# Designing a minibinder against an Lrp/AsnC family regulator

The target is an Lrp/AsnC family transcriptional regulator from an unclassified Mucilaginibacter.

Target sequence: MINNKLDQTDYRILDLLQQDAWISHKAIAHAVNKSATAVNVRIRKLNEEGFIKCYKAIIDKKKIGRNLTGFVKVNLEKHTEVSLSSFMTEVIKLEEVMECYHITGDFDFLLRISINDMEEYRNVLMKKISNLPGIANFTSHFVIAEVKHETGFKFKGIGGG

Starting binder: DFNRRLARSLKEILRKLERGEPLTEAQAELLRRVLSHATVRGNQPSNDPFAFDENSEDAWAVLYVLHRIMMELRRQQ

Computed backbone of the complex, before any changes:
């Protein structure tokens, strides 16, 4: 189960950093029963090898007025390599599109859109989504409530130390 | 015409919510149905009365009011 490049202490460090990126290396060292030097070396390795991709603030969207989230199901007219690539190249340029997935099933792409209000949402649908290359149709759904939005991973076998 | 009537009905619901007045059973049911079914469609016909055409001004009037209702419901929680 555990990757041969990471041991149990490494996963514990990742778990702590996921919960609080401001946690001191000294506090981590205490939590995992290692020296501060050993923890520093491990964290450096985690960063250098790309296990930690970046550190970013998570912003409370209600406080900045981002009150509308939508999911858009998109179908393309053609499913050739060229048509798919053309759509993907253009959709990633849209700042309002937070996520875009090429998905199996009865539609081609699922987009998550985050914006301030319905006027902005109308603009995104009519002026941006509708103008994406090869689009045949779309159906947009509004998020009524965000029941869970988890940014961290749960790692097996680290809970008991 | 359907969308214009729906928008007027939802505006009354919004007014009641903003003032803390109770909704009638019919108003509560309408709101539940709209929230359950509302979508916006581009070039995709549907028989669902709450599948709103992106090119309809009256549909967007409904959607603007619906969003205000959603925000008011969130504020009251």
């Amino acid at each position: 189960m555990i990757n041969n490049k990471l041991d149990q202490t490494d996963y514990r460090i990742l778990d702590l950093l996921q919960q609080d990126a401001w946690i001191s290396h000294k506090a981590i060292a205490h939590a995992v029963n290692k020296s501060a030097t050993a923890v520093n070396v491990r964290i450096r390795k985690l960063n250098e090898e790309g296990f930690i991709k970046c550190y970013k603030a998570i912003i409370d969207k209600k406080k900045i007025g981002r009150n509308l989230t939508g999911f858009v199901k998109v179908n393309l007219e053609k499913h050739t390599e060229v048509s798919l690539s053309s759509f993907m190249t253009e959709v990633i340029k849209l700042e309002e599109v937070m996520e875009c997935y090429h998905i199996t099933g009865d539609f081609d792409f699922l987009l998550r859109i985050s914006i301030n209000d319905m006027e902005e949402y109308r603009n995104v649908l009519m002026k941006k989504i509708s103008n994406l290359p090869g689009i045949a149709n779309f159906t947009s759904h509004f998020v009524i409530a965000e029941v869970k939005h988890e940014t961290g991973f749960k790692f097996k076998g680290i809970g008991g130390g | 015409d359907f969308n214009r009537r729906l928008a007027r009905s939802l505006k009354e619901i919004l007014r009641k919510l903003e003032r803390g007045e109770p909704l009638t059973e019919a108003q509560a049911e309408l709101l539940r149905r709209v929230l359950s079914h509302a979508t916006v469609r581009g070039n995709q016909p549907s028989n669902d009365p709450f599948a709103f055409d992106e090119n309809s001004e009256d549909a967007w009037a409904v959607l603007y009011v619906l969003h205000r209702i959603m925000m008011e419901l969130r504020r009251q929680q």

Every structure here, and every gain, loss or tie in binding, is a computational estimate rather than a measurement.

## The binder's strand and the loop beyond it

The first step combines E54->A and L63->I, which together are predicted to help binding. In the binder's loop, E54 hydrogen-bonds to the target's S130 and rests against F138. Alanine gives up that bond and touches M126 and F138, a greasy patch that may suit it better than a charged group. On the binder's third helix, I63 keeps the leucine's contact with target F142 but loses M118. This design becomes the reference for the next comparison.

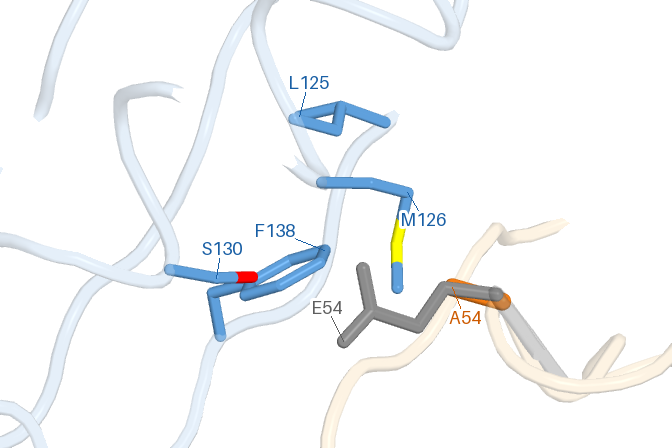
E54->A near target M126, S130 and F138, with the old side chain in gray, the new one in orange and target residues in blue. Dashes in these pictures mark polar contacts in a single prediction; a bond that most other predictions lack is treated as absent in the text.

Taken together, V40->Y and G42->E appear to strongly disfavor binding in the model. In the reference, these strand positions form backbone hydrogen bonds with the target's S140 and F138, and V40 nestles against Y121 and L125. The variant cannot be placed reliably on the target, so any explanation is a guess: tyrosine may crowd the site, or glutamate may bring charge into nonpolar surroundings. Neither is kept.

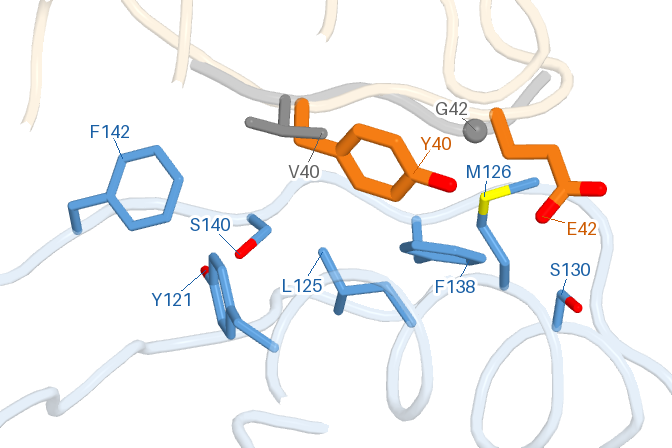
V40->Y and G42->E, with target Y121, L125, F138 and S140.

With V40->T and Q44->R, the binder is expected to bind worse. Threonine retains the backbone bond to the target's S140 and the contact with L125, but loses Y121. In the loop, arginine trades the glutamine's hydrogen bond to target N137 for one to T139. A hydroxyl in valine's hydrophobic niche is a plausible cost, though the arginine could also contribute. The reference stays.

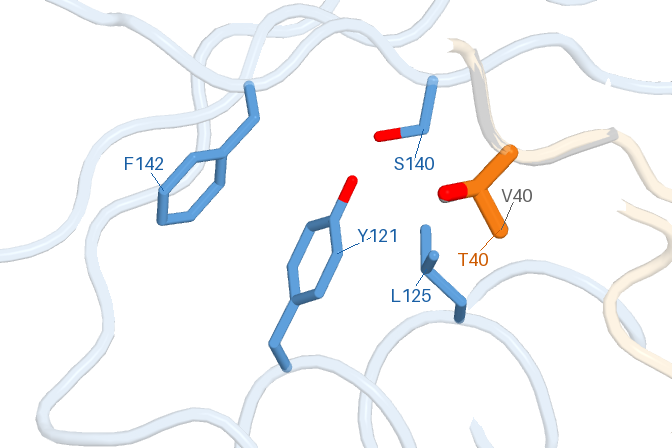
V40->T beside target Y121, L125, S140 and F142.

For this binder, N43->L with A54->L is predicted to hinder binding. Both loop residues actually reach more of the target: L43 adds A136 to its contact with N137, and L54 adds L125 to M126 and F138. Meanwhile, the binder's R41 slips off target T139. The extra bulk may disturb how the strand sits, and the pair is dropped.

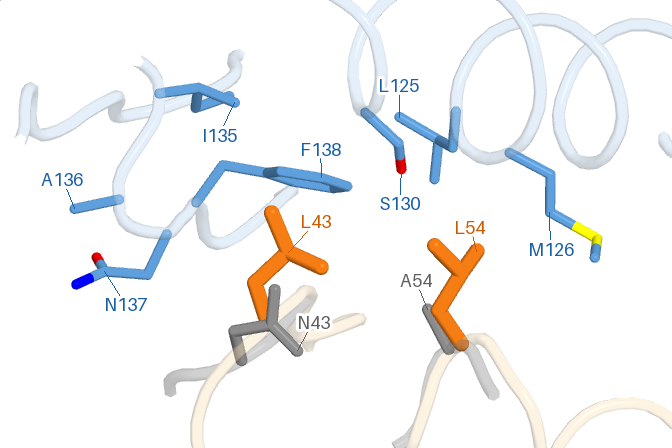
N43->L and A54->L, with target L125, M126, A136, N137 and F138.

On its own, R41->F appears to disfavor binding in the calculation. The arginine lies along the target's T139, whereas phenylalanine only grazes T139 and F138, and the binder's V40 loses Y121. A long, flexible side chain seems to fit this strand position better than a rigid ring, so R41 stays.

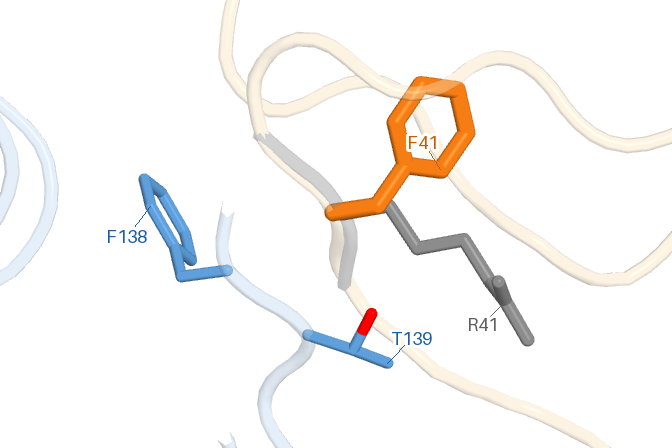
R41->F next to target F138 and T139.

## The binder's third helix

E57->D with I63->L leaves predicted binding about the same. Aspartate preserves the salt bridge to the target's R122, while leucine keeps F142 and regains M118. Both swaps conserve the chemistry, and the reference is unchanged. Since restoring leucine shows no clear cost here, alanine may have mattered more in the first step, though it is never tested alone.

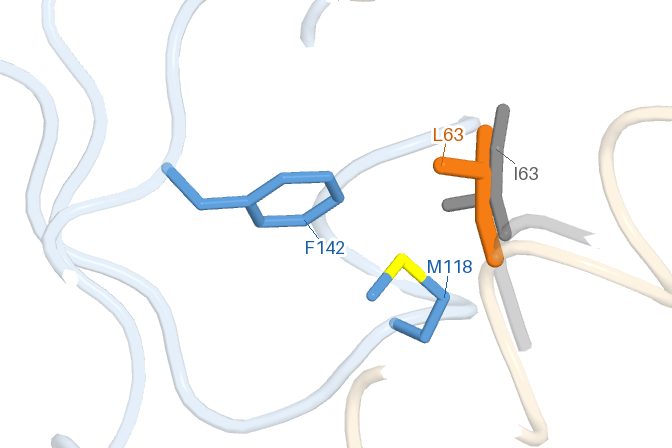
I63->L beside target M118 and F142.

The pair E57->L and R74->F is predicted to hinder binding. Leucine cannot form the salt bridge and scarcely reaches the target's R122. Farther along the helix, R74 only brushes target N67, V143 and I144, and phenylalanine finds no lasting contact. The lost charge pair is the likelier cause, but the two effects are not separated. Both are discarded.

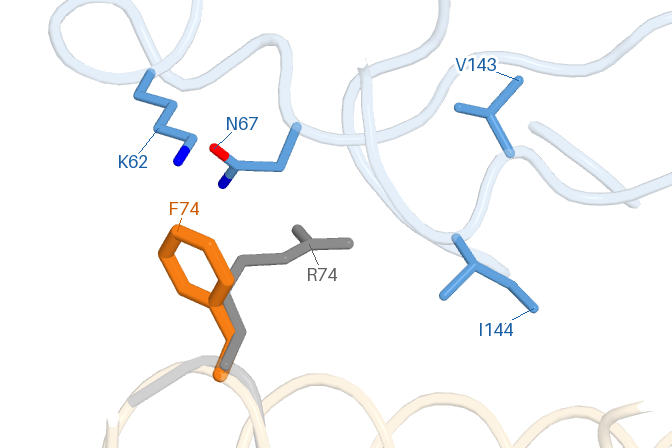
R74->F near target K62, N67, V143 and I144.

## The end of the strand

Together, G42->W and Q44->S appear to favor binding in the model. Glycine offers only a backbone hydrogen bond to the target's F138. Tryptophan keeps it and spreads its rings across M126, S130, I135, N137 and F138. Serine still touches N137, without the glutamine's hydrogen bond. Covering this largely hydrophobic patch probably explains the gain, although serine may share the credit. Both enter the reference.

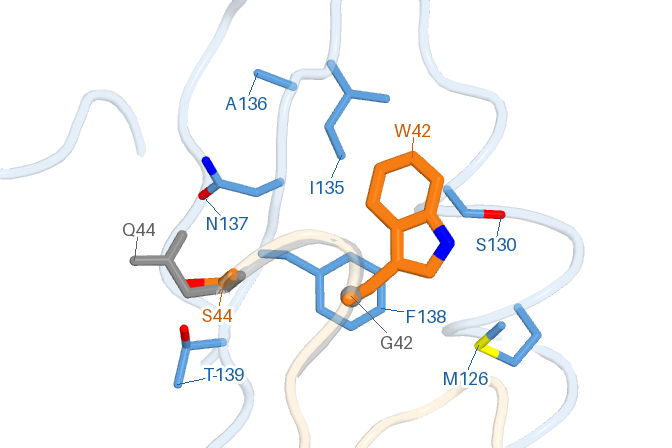
G42->W and Q44->S, with target M126, S130, I135, N137 and F138.

## The helix face and its neighboring loop

H67->G is expected to make the binder bind better. Histidine presses against the target's L68 and M118, while glycine hardly meets M118 and F142. The binder's R74 also loses its hydrogen bonds to the target backbone. However, three helix residues gain target partners: W60 reaches M126, I63 reaches Y121 and Y64 reaches R122. Glycine usually destabilizes a helix, but here removing the side chain may let this one settle more snugly. G67 is carried forward.

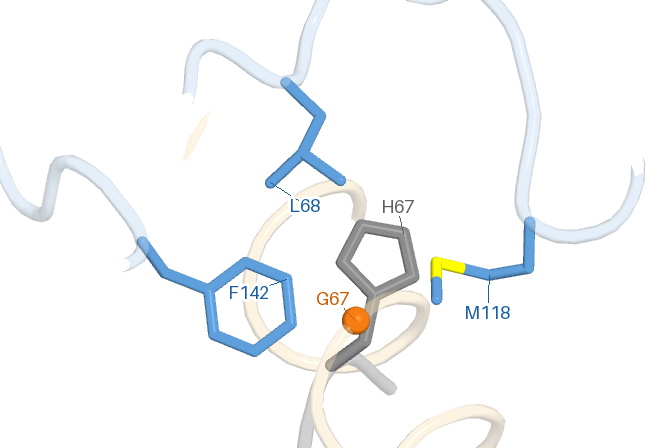
H67->G opposite target L68, M118 and F142.

For this binder, I63->E is predicted to hinder binding. Isoleucine sits against the target's aromatic Y121 and F142, whereas glutamate merely skims M118 and F142. The binder's W60 and L66 also lose contact with M126 and F142, respectively. A charge is probably unwelcome in this hydrophobic spot, and I63 remains.

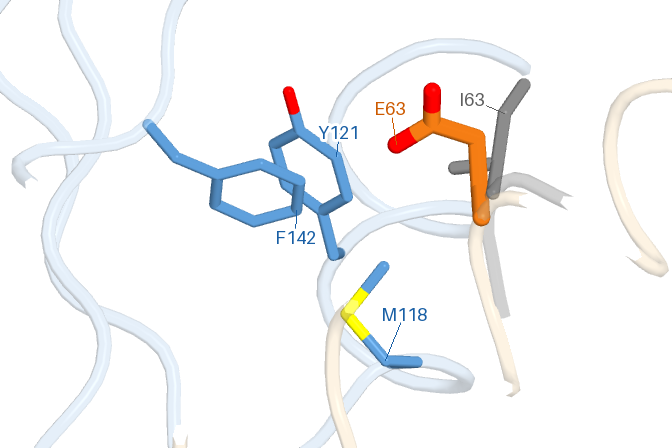
I63->E among target M118, Y121 and F142.

Taken alone, W60->Q appears to sharply disfavor binding in the model. Tryptophan spans the target's Y121, R122 and M126, while glutamine only just reaches R122. The binder's E57 salt bridge and Y64 contact with R122 disappear too. This suggests that the large ring both covers the target and helps position its arginine. W60 stays.

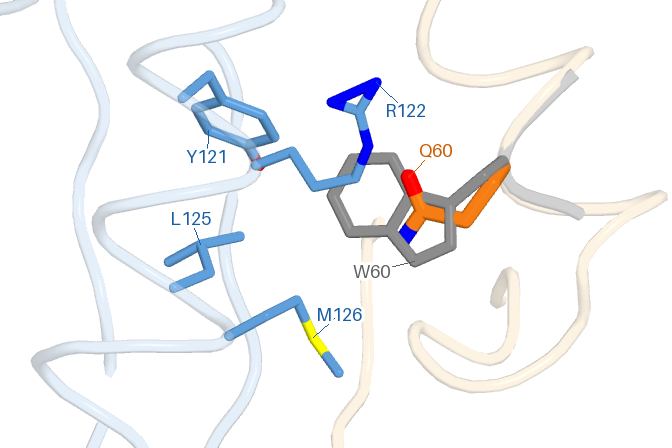
W60->Q facing target Y121, R122, L125 and M126.

With Y64->F and R68->A, the binder is expected to bind much as before. Phenylalanine keeps the tyrosine's contacts with the target's M118 and R122 and adds E119. The binder's R68 had only a glancing contact with M118, and alanine has no stable one. Neither the hydroxyl nor the arginine seems to contribute much, and the reference holds.

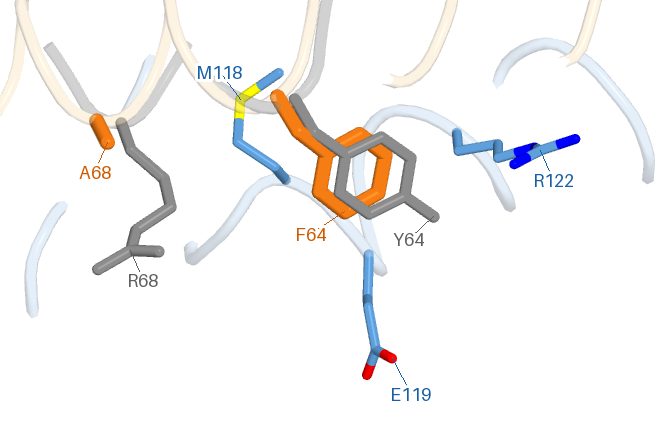
Y64->F and R68->A, with target M118, E119 and R122.

A54->Q with L66->W is predicted to hinder binding badly. In the loop, glutamine keeps the target's M126, adds F138 and hydrogen-bonds to S130. On the helix, tryptophan touches F142 just as leucine does. But the binder's W42 loses M126 and S130, and W60 loses M126. Glutamine may be competing with those rings for space, though the bulk of W66 could also shift the helix. Neither is adopted.

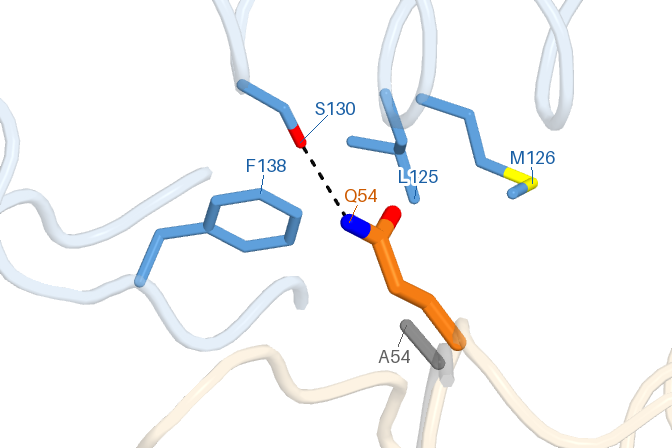
A54->Q near target L125, M126, S130 and F138.

By itself, Y64->F appears binding-neutral in the calculation. The ring again holds the target's M118 and R122 and picks up E119. This supports the idea that the hydroxyl is dispensable, and suggests that removing the binder's R68 earlier made little difference. The reference keeps tyrosine.

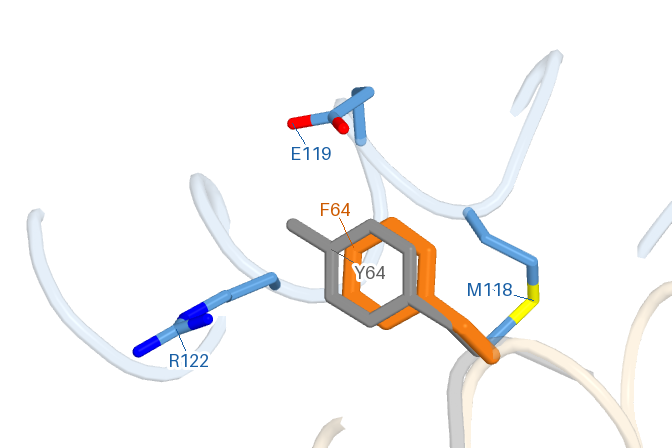
Y64->F beside target M118, E119 and R122.

W60->D is expected to make the binder bind worse. Aspartate forms its own salt bridge with the target's R122, but gives up Y121 and M126, and the binder's E57 and Y64 both let go of R122. The new charge pair may explain why the loss is milder than with glutamine, yet it seems a poor substitute for the ring's broad contact. W60 is retained.

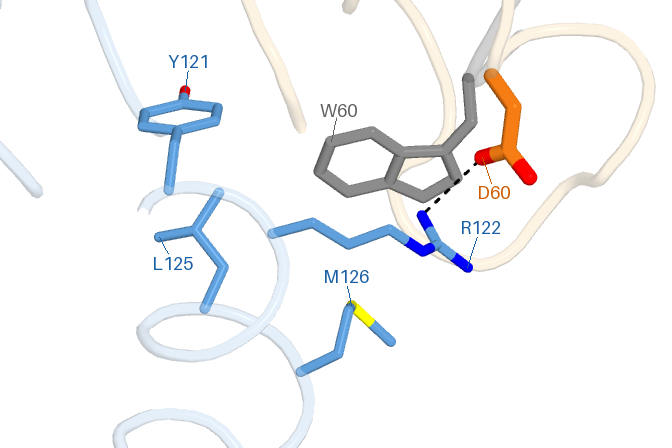
W60->D facing target Y121, R122, L125 and M126.

For this binder, Y64->W is predicted to be binding-neutral. Tryptophan keeps the tyrosine's contact with the target's M118 but loses R122. All three aromatics tried here touch M118 and fare alike, so that may be the contact that counts. The reference is unchanged.

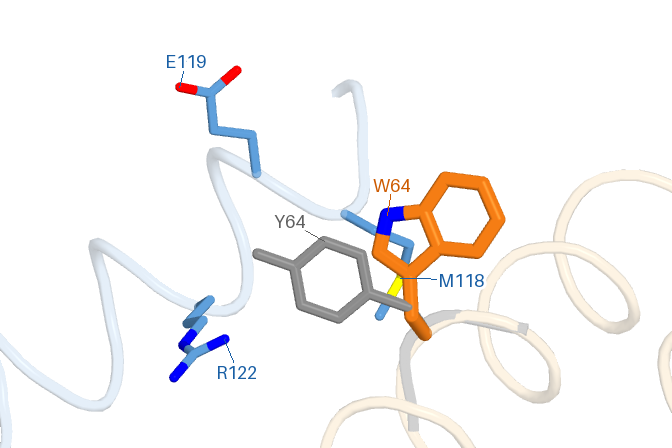
Y64->W near target M118, E119 and R122.

## The whole interface

The best design overall carries G42->W, Q44->S, E54->A, L63->I and H67->G. It is predicted to bind far better than the starting binder, and its interface is modelled with confidence.

Final binder: DFNRRLARSLKEILRKLERGEPLTEAQAELLRRVLSHATVRWNSPSNDPFAFDANSEDAWAVIYVLGRIMMELRRQQ

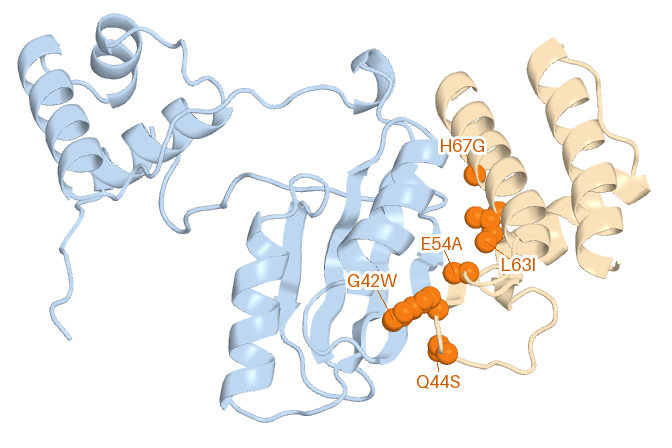
The final complex, with the target in pale blue, the binder in pale orange and side chains that differ from the start as orange spheres.

The predictions favor a binder that pairs its strand with the target's backbone at F138 and S140. On that strand, they favor a compact hydrophobic residue at 40, arginine over phenylalanine at 41, and tryptophan at 42 to cover the patch around target M126, I135 and F138. A small alanine at loop position 54 seems to leave that ring room.

On the binder's helix, they favor tryptophan at 60 against target Y121, R122 and M126, an acidic residue at 57 for R122, isoleucine or leucine at 63 against F142, an aromatic at 64 against M118, and glycine over histidine at 67.

They argue most clearly against replacing W60 with a small polar residue or putting glutamate at 63. More tentatively, because these substitutions came in pairs, they discourage tyrosine or threonine at 40, glutamate at 42, losing the acid at 57, and added bulk at 54 or 66.